Side-chain preferences of an antibody Fv modelled against a viral resolvase

A leucine projects from a loop of the target, a viral resolvase, and offers a hydrophobic resting place to CDR-H2 of the starting antibody Fv. The rest of the heavy chain's footprint covers a strand and an acidic helix, while the light chain lies along another helix and its neighboring loops.

The target sequence is: MIWELHTMLESKIEKDSVAEAKKYGWFSFKVVSPNFRGAPDRAFIKDGMTVYIEYKQLGKKPTPLQSKVHQIFLDHGVTVHIATSVNETMEILNNEVN

The starting design is: VH: DVQLQESGPGLVKPSQSLSLTCSVTGYSITSIGSWSWIRQFPGNKLEWMGYIYYDGSTGFNPSLKSRFSITRDTSKNQFFLKLNSVTTEDTATYYCTRQNLSNGGIEFWGQGTSVTVSS VL: DIQLTQTTSSLSASLGDRVTISCRASQDIYVHVNWYQQKPDGTVKLLIYYLKLLHSGVPSRFTASGSGRDYSLAISNLEQEDIATYFCQQNFSDPLTFGGGTKLEIK

Co-folded model of the target and the binder:
């Protein structure tokens, strides 16, 4: 029950973020890998940039597995961003363009 | 230019309540972020006390449980600390702060206000 | 609660030196480590967030690293303005917690 509510809310934030980012020219796809648990939720692409975003409900933090993956990405020079809203997604994406 | 400024009494008697105000300029407290109180005891120890998110939801350090509350007045762009039943152990410098929710950094700090709890 | 221990409470060094400030967590906190500088007048600034990323306006002579439970802040080419107390802080789990601080003095 709590897992189902949590997942639905995060997926809505993600879905609405994808729709808004598309208005500003961002292509995106959901990152799914059967052999790589804890991968970031989504990759956004524009103008040679790739931005990884993990979606969380407000007040929720990445799990230990997600945090380990975020550290692996950072070890390779890639930041995984956390977003809890559509507006936060757009702030992240706008900062990467500039 | 974002600025946070604490205000309130510098001296409070034991068993009374401590009330502090954080006045925020240059940024709306209903904009994205987590607004928090952090205190620093004599001897430098920092303690995160609790937060109010931009949507008005709150949380607090369990060590402060029923004594601490945080509220806001969005029309004045202010948020508040109330700490009940204070003792001399609540003597500290109190900072109001804003945390960036995406990167986790506490990027804006007030100047701090010294509060002494004494008879 | 996650405890952060900075075993060195005070550190003395010369201008131009490189120093390293250690922080040990009671459990793995992954990338969720921030570092702050508190000047003698009490003002606090964010230096490093997300393990090793520099906050805007922070000189590149500040670097940070770590994994597991062991984290560190390095300051190279020490300048007079680096006289401050440095705190690590974890953002992995509420309540947010800080290390005890390391005071840096320059001879």

All structures and outcomes described here are computed, and none has been tested by experiment. Binder residues are labelled heavy or light and numbered sequentially along each chain; residues without a chain label belong to the target. Each variant is made from the running best, initially the starting design, and compared with it.

1. Heavy Ser102Arg is predicted to bind worse than the starting design. The CDR-H3 serine hydrogen-bonds to the backbone of Ile82, in a target strand, and meets Glu88 through packing and a bond from its own backbone. Arginine trades these for a salt bridge with Glu91 and contact with Ile92. The new charge pair apparently does not make up for a small hydroxyl placed against the strand, and serine stays.

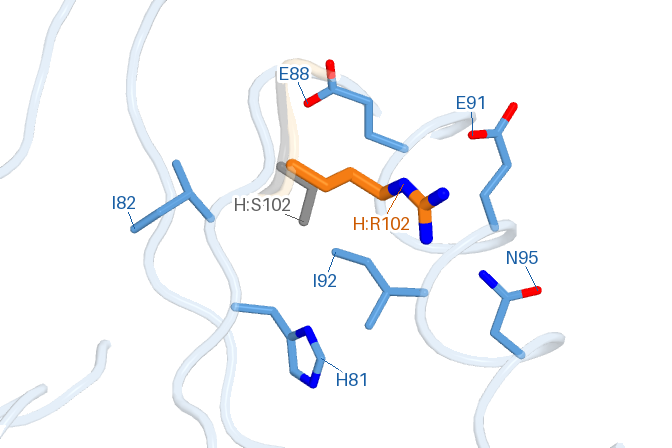
Heavy Ser102Arg near Ile82, Glu88, Glu91 and Ile92, with the old side chain in gray, the new one in orange and target residues in blue. These views use one predicted model apiece and draw its polar contacts as dashes; the text goes by what most predictions agree on, which may be fewer bonds.

2. Heavy Tyr53Phe leaves predicted binding about the same. Either ring at this CDR-H2 position rests on Leu58 and Gly59 in the target loop, so the hydroxyl seems to add little in this background. The substitution is not carried forward.

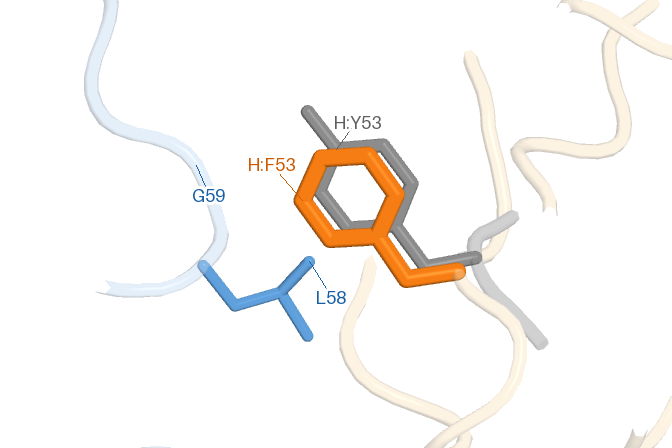
Heavy Tyr53Phe beside target Leu58 and Gly59.

3. Heavy Tyr53Trp is a far poorer predicted binder. Whereas tyrosine lies against Leu58 and Gly59, the tryptophan variant cannot be placed reliably on the target. The larger indole may not fit where a six-membered ring does, although there is no dependable structure in which to check this.

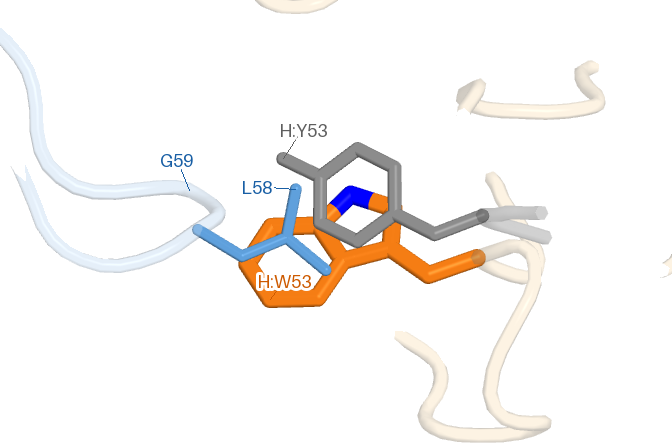
Heavy Tyr53Trp with target Leu58 and Gly59.

4. Light Tyr30Met underperforms severely in silico. The CDR-L1 tyrosine lies across Pro64, Ser67 and Lys68 on a target helix, and with methionine the complex has no trustworthy arrangement. A flexible chain is plausibly a poor substitute for a broad, rigid ring on this surface.

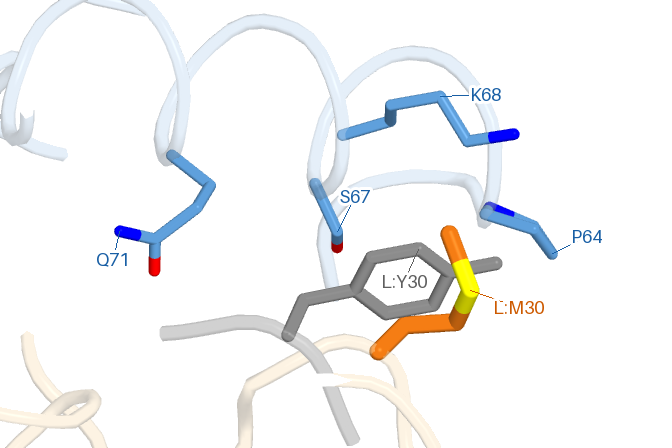
Light Tyr30Met alongside target Pro64, Ser67, Lys68 and Gln71.

5. Light Asn91Ser is predicted to bind more tightly and becomes the running best. Shortening this CDR-L3 side chain removes a hydrogen bond to Lys61 and leaves only a glancing contact. Across the interface, heavy Tyr54 gains a hydrogen bond to the Thr84 backbone and packing against Ser85, heavy Ile32 reaches Glu91, and heavy Ser102 loses its backbone bond to Glu88. The benefit therefore seems indirect, perhaps because releasing Lys61 lets the heavy chain settle differently.

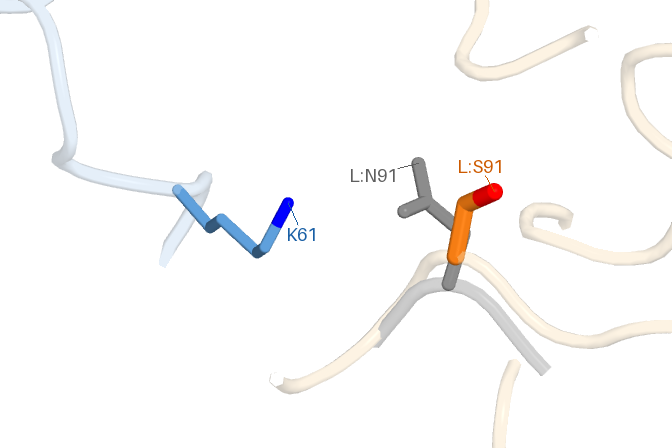
Light Asn91Ser next to target Lys61.

6. Heavy Tyr53Phe, now made in the presence of light Ser91, is predicted to bind more weakly. The ring still covers Leu58 and Gly59, but the adjacent heavy Tyr54 loses its hold on the Thr84 backbone and Ser85. Heavy Ser102 leaves Ile92 and regains its bond to Glu88, while light Leu51 picks up Gln71. A substitution that is neutral in variant 2 may be costly here because it disturbs the newly formed heavy-chain contacts.

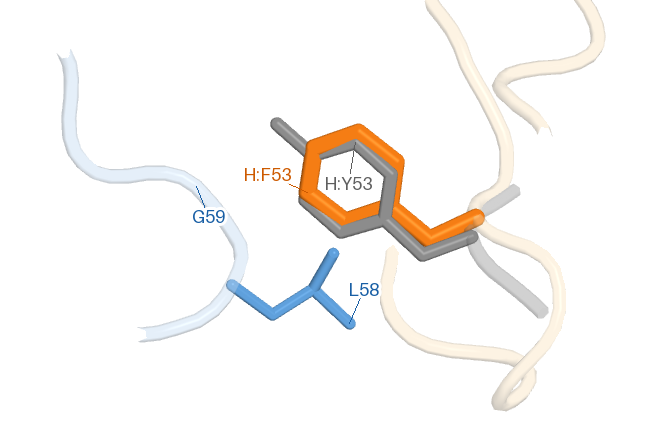
Heavy Tyr53Phe shown with Leu58 and Gly59 of the target.

7. With heavy Ser31Arg, computed binding is essentially unchanged. The CDR-H1 serine only grazes Asn87, whereas arginine packs against it and forms a salt bridge with Glu91. The cost of desolvating and ordering a long charged side chain may cancel that gain, and the running best keeps serine.

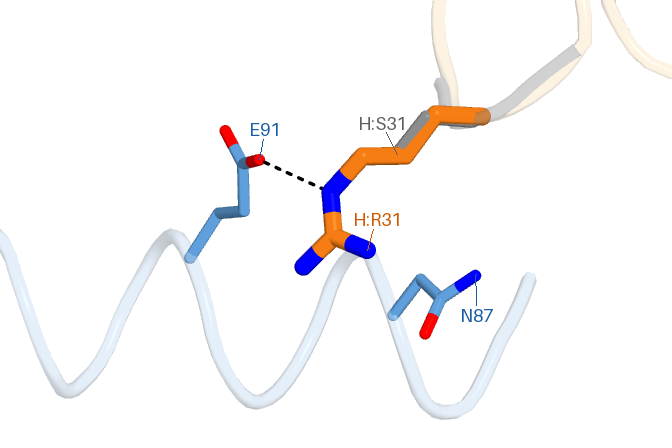
Heavy Ser31Arg near target Asn87 and Glu91.

8. Heavy Gly33Glu performs on a par with the running best in silico and is not adopted. Glycine at this CDR-H1 position hardly meets Glu88, and glutamate brings a like charge close to it. Heavy Ser102 recovers its backbone bond to Glu88, and heavy Tyr54 loses contact with Ser85 but remains bonded to Thr84. Any repulsion appears to be mild or offset.

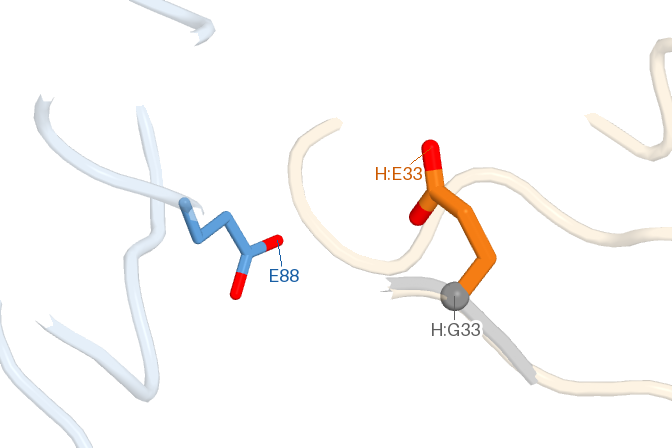
Heavy Gly33Glu beside target Glu88.

9. Heavy Tyr54Phe is computed to be unfavorable. In the running best, this CDR-H2 tyrosine packs against Leu58 and Ser85 and hydrogen-bonds to both the backbone and the side chain of Thr84. Phenylalanine retains only Leu58. Among other shifts, heavy Ser102 parts from Ile92 and light Leu53 from Thr79. Since the rings differ by a hydroxyl alone, that group probably secures the loop at Thr84.

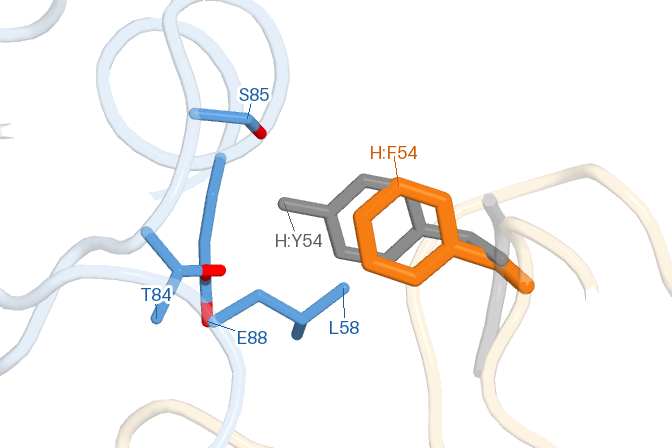
Heavy Tyr54Phe among target Leu58, Thr84, Ser85 and Glu88.

10. Heavy Asp55Met is predicted to bind much more weakly. Methionine might seem a natural partner for Leu58, yet it scarcely reaches the leucine against which aspartate packs. Heavy Tyr54 also loses Thr84 and Ser85, and a new bond from the light Ser91 backbone to Lys61 does not compensate. Aspartate often stabilizes tight turns, and it may hold CDR-H2 in the shape that presents the tyrosine.

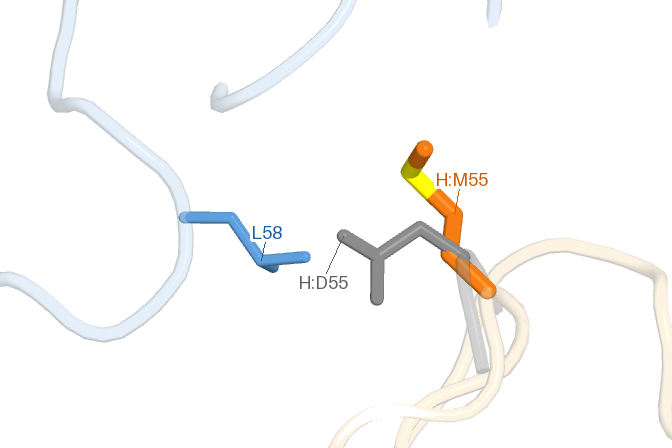
Heavy Asp55Met next to target Leu58.

11. Heavy Gly33Ala underperforms by a wide margin in silico. Glycine's marginal contact with Glu88 gives way to no persistent contact at all. Heavy Tyr54 loses its hydrogen bonds to Thr84 and heavy Ile32 leaves Glu91, although other binder residues gain contacts with Lys61, Gln71 and Glu88. Simple crowding is an inadequate explanation, because the larger glutamate is tolerated. The loss at Thr84 may account for the difference, but the contacts do not show why alanine causes it.

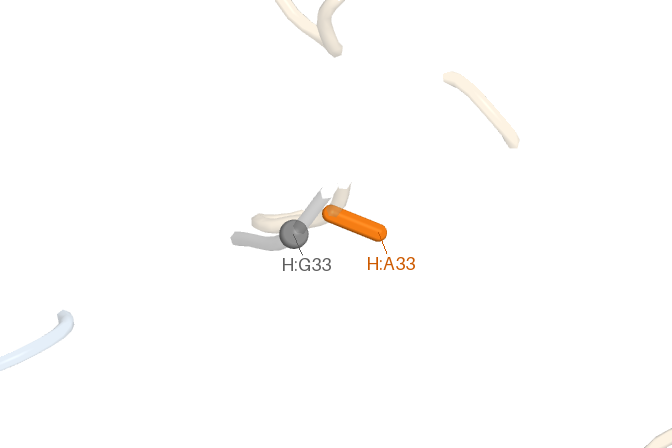
A close view of heavy Gly33Ala.

12. Light Tyr30His is predicted to bind far worse. As with methionine, no reliable binding mode emerges to replace the one in which tyrosine covers Pro64, Ser67 and Lys68. Aromatic character alone thus seems insufficient, at least in the smaller and more polar imidazole.

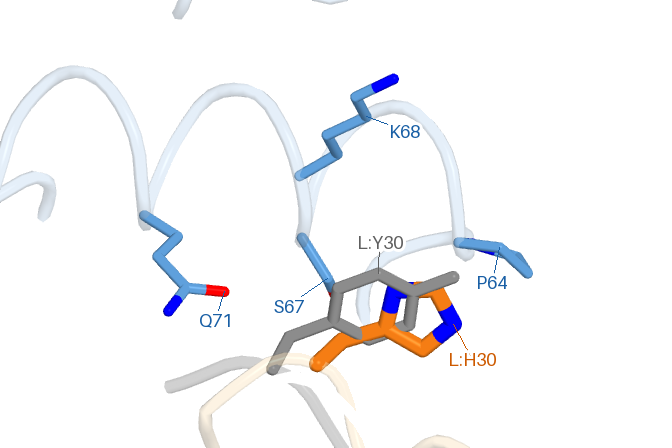
Light Tyr30His, overlaid on the earlier design's pose, with target Pro64, Ser67, Lys68 and Gln71.

13. Heavy Ser102Leu is computed to be strongly unfavorable. In the running best, serine bonds to the Ile82 backbone through both its hydroxyl and its own backbone, and it touches Ile92. Leucine lies against Glu88, Glu91 and Ile92 but abandons the strand. Heavy Tyr54 meanwhile exchanges Thr84 and Ser85 for a hydrogen bond to Glu88. Together with the arginine variant, this suggests that bonding to the strand matters more here than added contact with the helix.

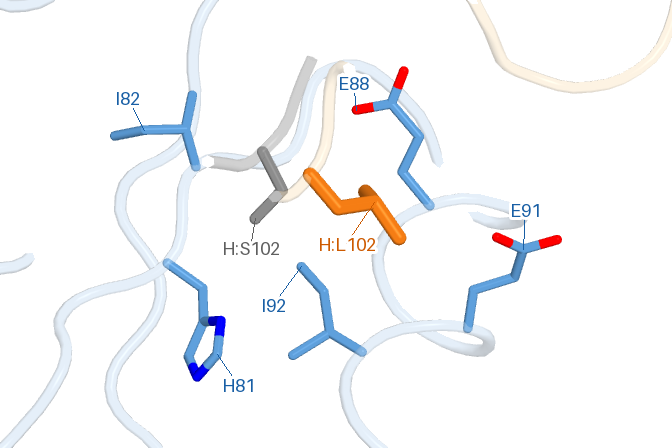
Heavy Ser102Leu near target His81, Ile82, Glu88, Glu91 and Ile92.

14. Heavy Ile32Ser is a better predicted binder, and the substitution joins light Asn91Ser in the running best. The CDR-H1 isoleucine presses a hydrocarbon side chain against the polar Asn87, Glu88 and Glu91. Serine keeps the contact with Glu88 and hydrogen-bonds to Glu91. In addition, heavy Tyr27 now packs against Glu91 and the backbone of heavy Ser31 bonds to Asn87. A small hydrogen-bond donor probably suits this acidic helix and lets the rest of the loop approach it.

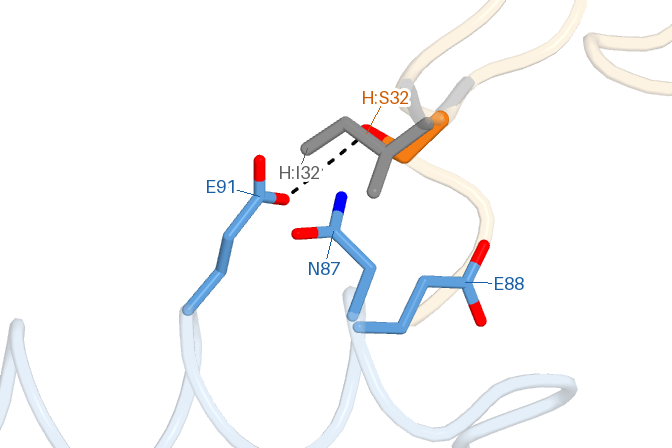
Heavy Ile32Ser alongside target Asn87, Glu88 and Glu91.

15. Light Ser93Gly makes no appreciable difference to predicted binding. Both residues merely brush Lys61 from CDR-L3, although the backbone of light Ser91 gains a hydrogen bond to that lysine. The side chain appears to contribute little, and the running best is unchanged.

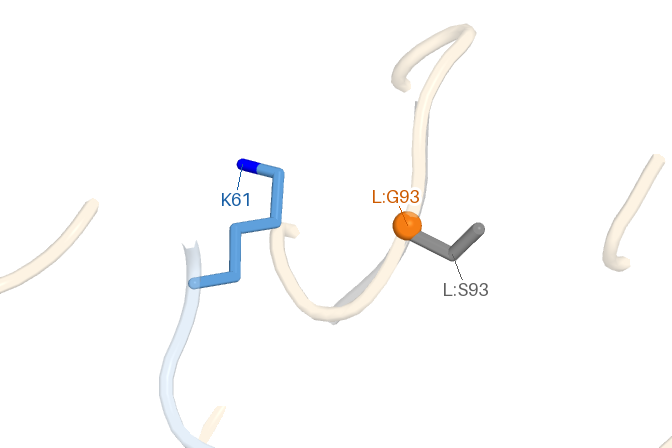
Light Ser93Gly beside target Lys61.

16. Light Ser91Lys is a poorer predicted binder. Lysine, like serine, makes only a faint contact with Lys61, and the losses appear in the other chain: heavy Tyr27 leaves Glu91, heavy Ser32 leaves Glu88, and heavy Ser102 loses its backbone-to-backbone bond with Ile82. Repulsion from Lys61 may contribute, but serine also outperforms the neutral asparagine in silico, so a preference for small size is the simpler inference.

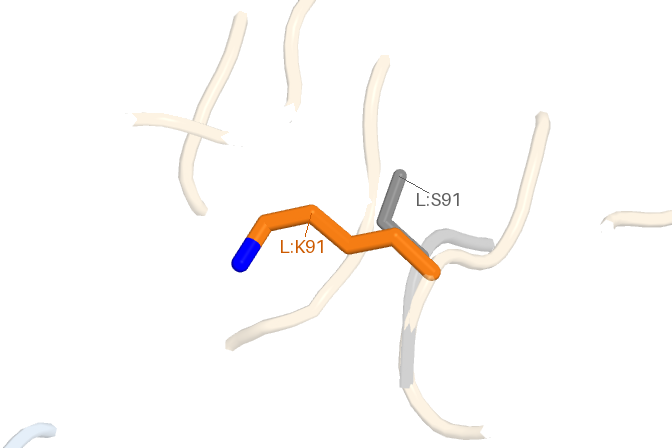
A close view of light Ser91Lys.

17. Light Tyr30Ser is predicted to bind more weakly than the running best. Serine touches Ser67 and hydrogen-bonds to its backbone, but gives up tyrosine's packing against Pro64 and Lys68. That local bond may explain why the penalty is milder than for methionine or histidine, though those variants have different backgrounds. None of the replacements appears to match tyrosine's coverage of the helix.

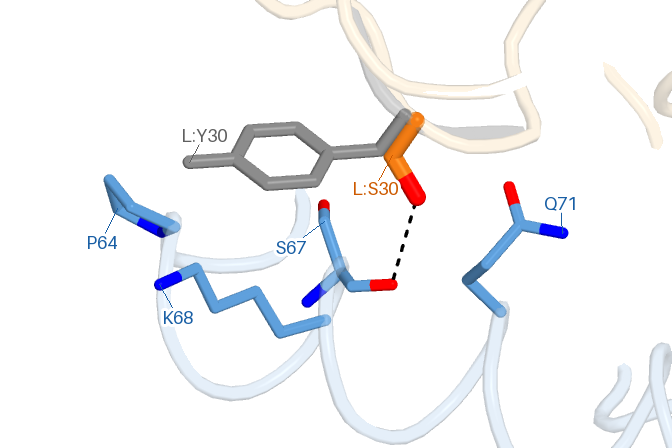
Light Tyr30Ser with target Pro64, Ser67, Lys68 and Gln71.

The best design overall is variant 14, which carries heavy Ile32Ser/light Asn91Ser. It is predicted to bind far better than the starting design, and its interface is modelled with confidence.

Its sequence is: VH: DVQLQESGPGLVKPSQSLSLTCSVTGYSITSSGSWSWIRQFPGNKLEWMGYIYYDGSTGFNPSLKSRFSITRDTSKNQFFLKLNSVTTEDTATYYCTRQNLSNGGIEFWGQGTSVTVSS VL: DIQLTQTTSSLSASLGDRVTISCRASQDIYVHVNWYQQKPDGTVKLLIYYLKLLHSGVPSRFTASGSGRDYSLAISNLEQEDIATYFCQQSFSDPLTFGGGTKLEIK

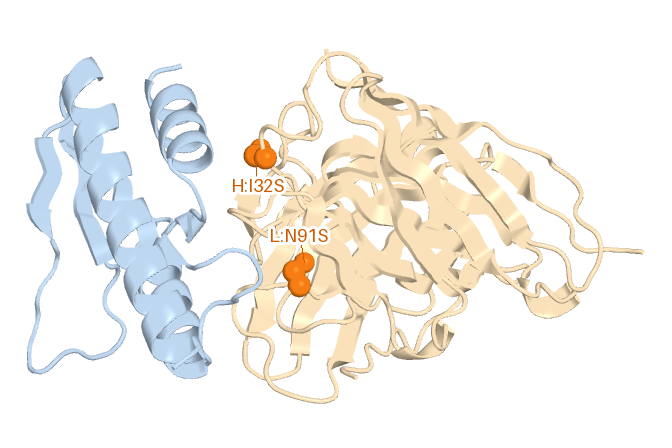
The whole final complex, with the target in pale blue, the binder in pale orange and the side chains that differ from the start as orange spheres.

On the heavy chain, the predictions favor well-placed hydroxyl groups: heavy Tyr54 at Thr84, heavy Ser102 at the Ile82 backbone, and heavy Ser32 at Glu91, which heavy Tyr27 also engages. Every variant in which heavy Tyr54 loses a bond to Thr84 underperforms in silico. Around Leu58, the preferred arrangement keeps tyrosine at heavy 53 and aspartate at heavy 55.

On the light chain, the predictions favor tyrosine at position 30, spanning Pro64, Ser67 and Lys68, and a small residue such as serine at position 91. The modelled interface also includes light His32 at Ser67, CDR-L2 around Leu74, light Phe92 on Pro64 and a salt bridge from light Asp94 to Lys61, although no substitution tests these.

The changes to avoid, by the same predictions, are bulky side chains at heavy 102 or light 91, tryptophan at heavy 53, methionine at heavy 55, alanine at heavy 33, and replacement of heavy Tyr54 or light Tyr30. New salt bridges to Glu91 bring no computed advantage. For that acidic helix, the predictions favor a small, neutral hydrogen-bond donor that leaves the bonds to Ile82 and Thr84 intact.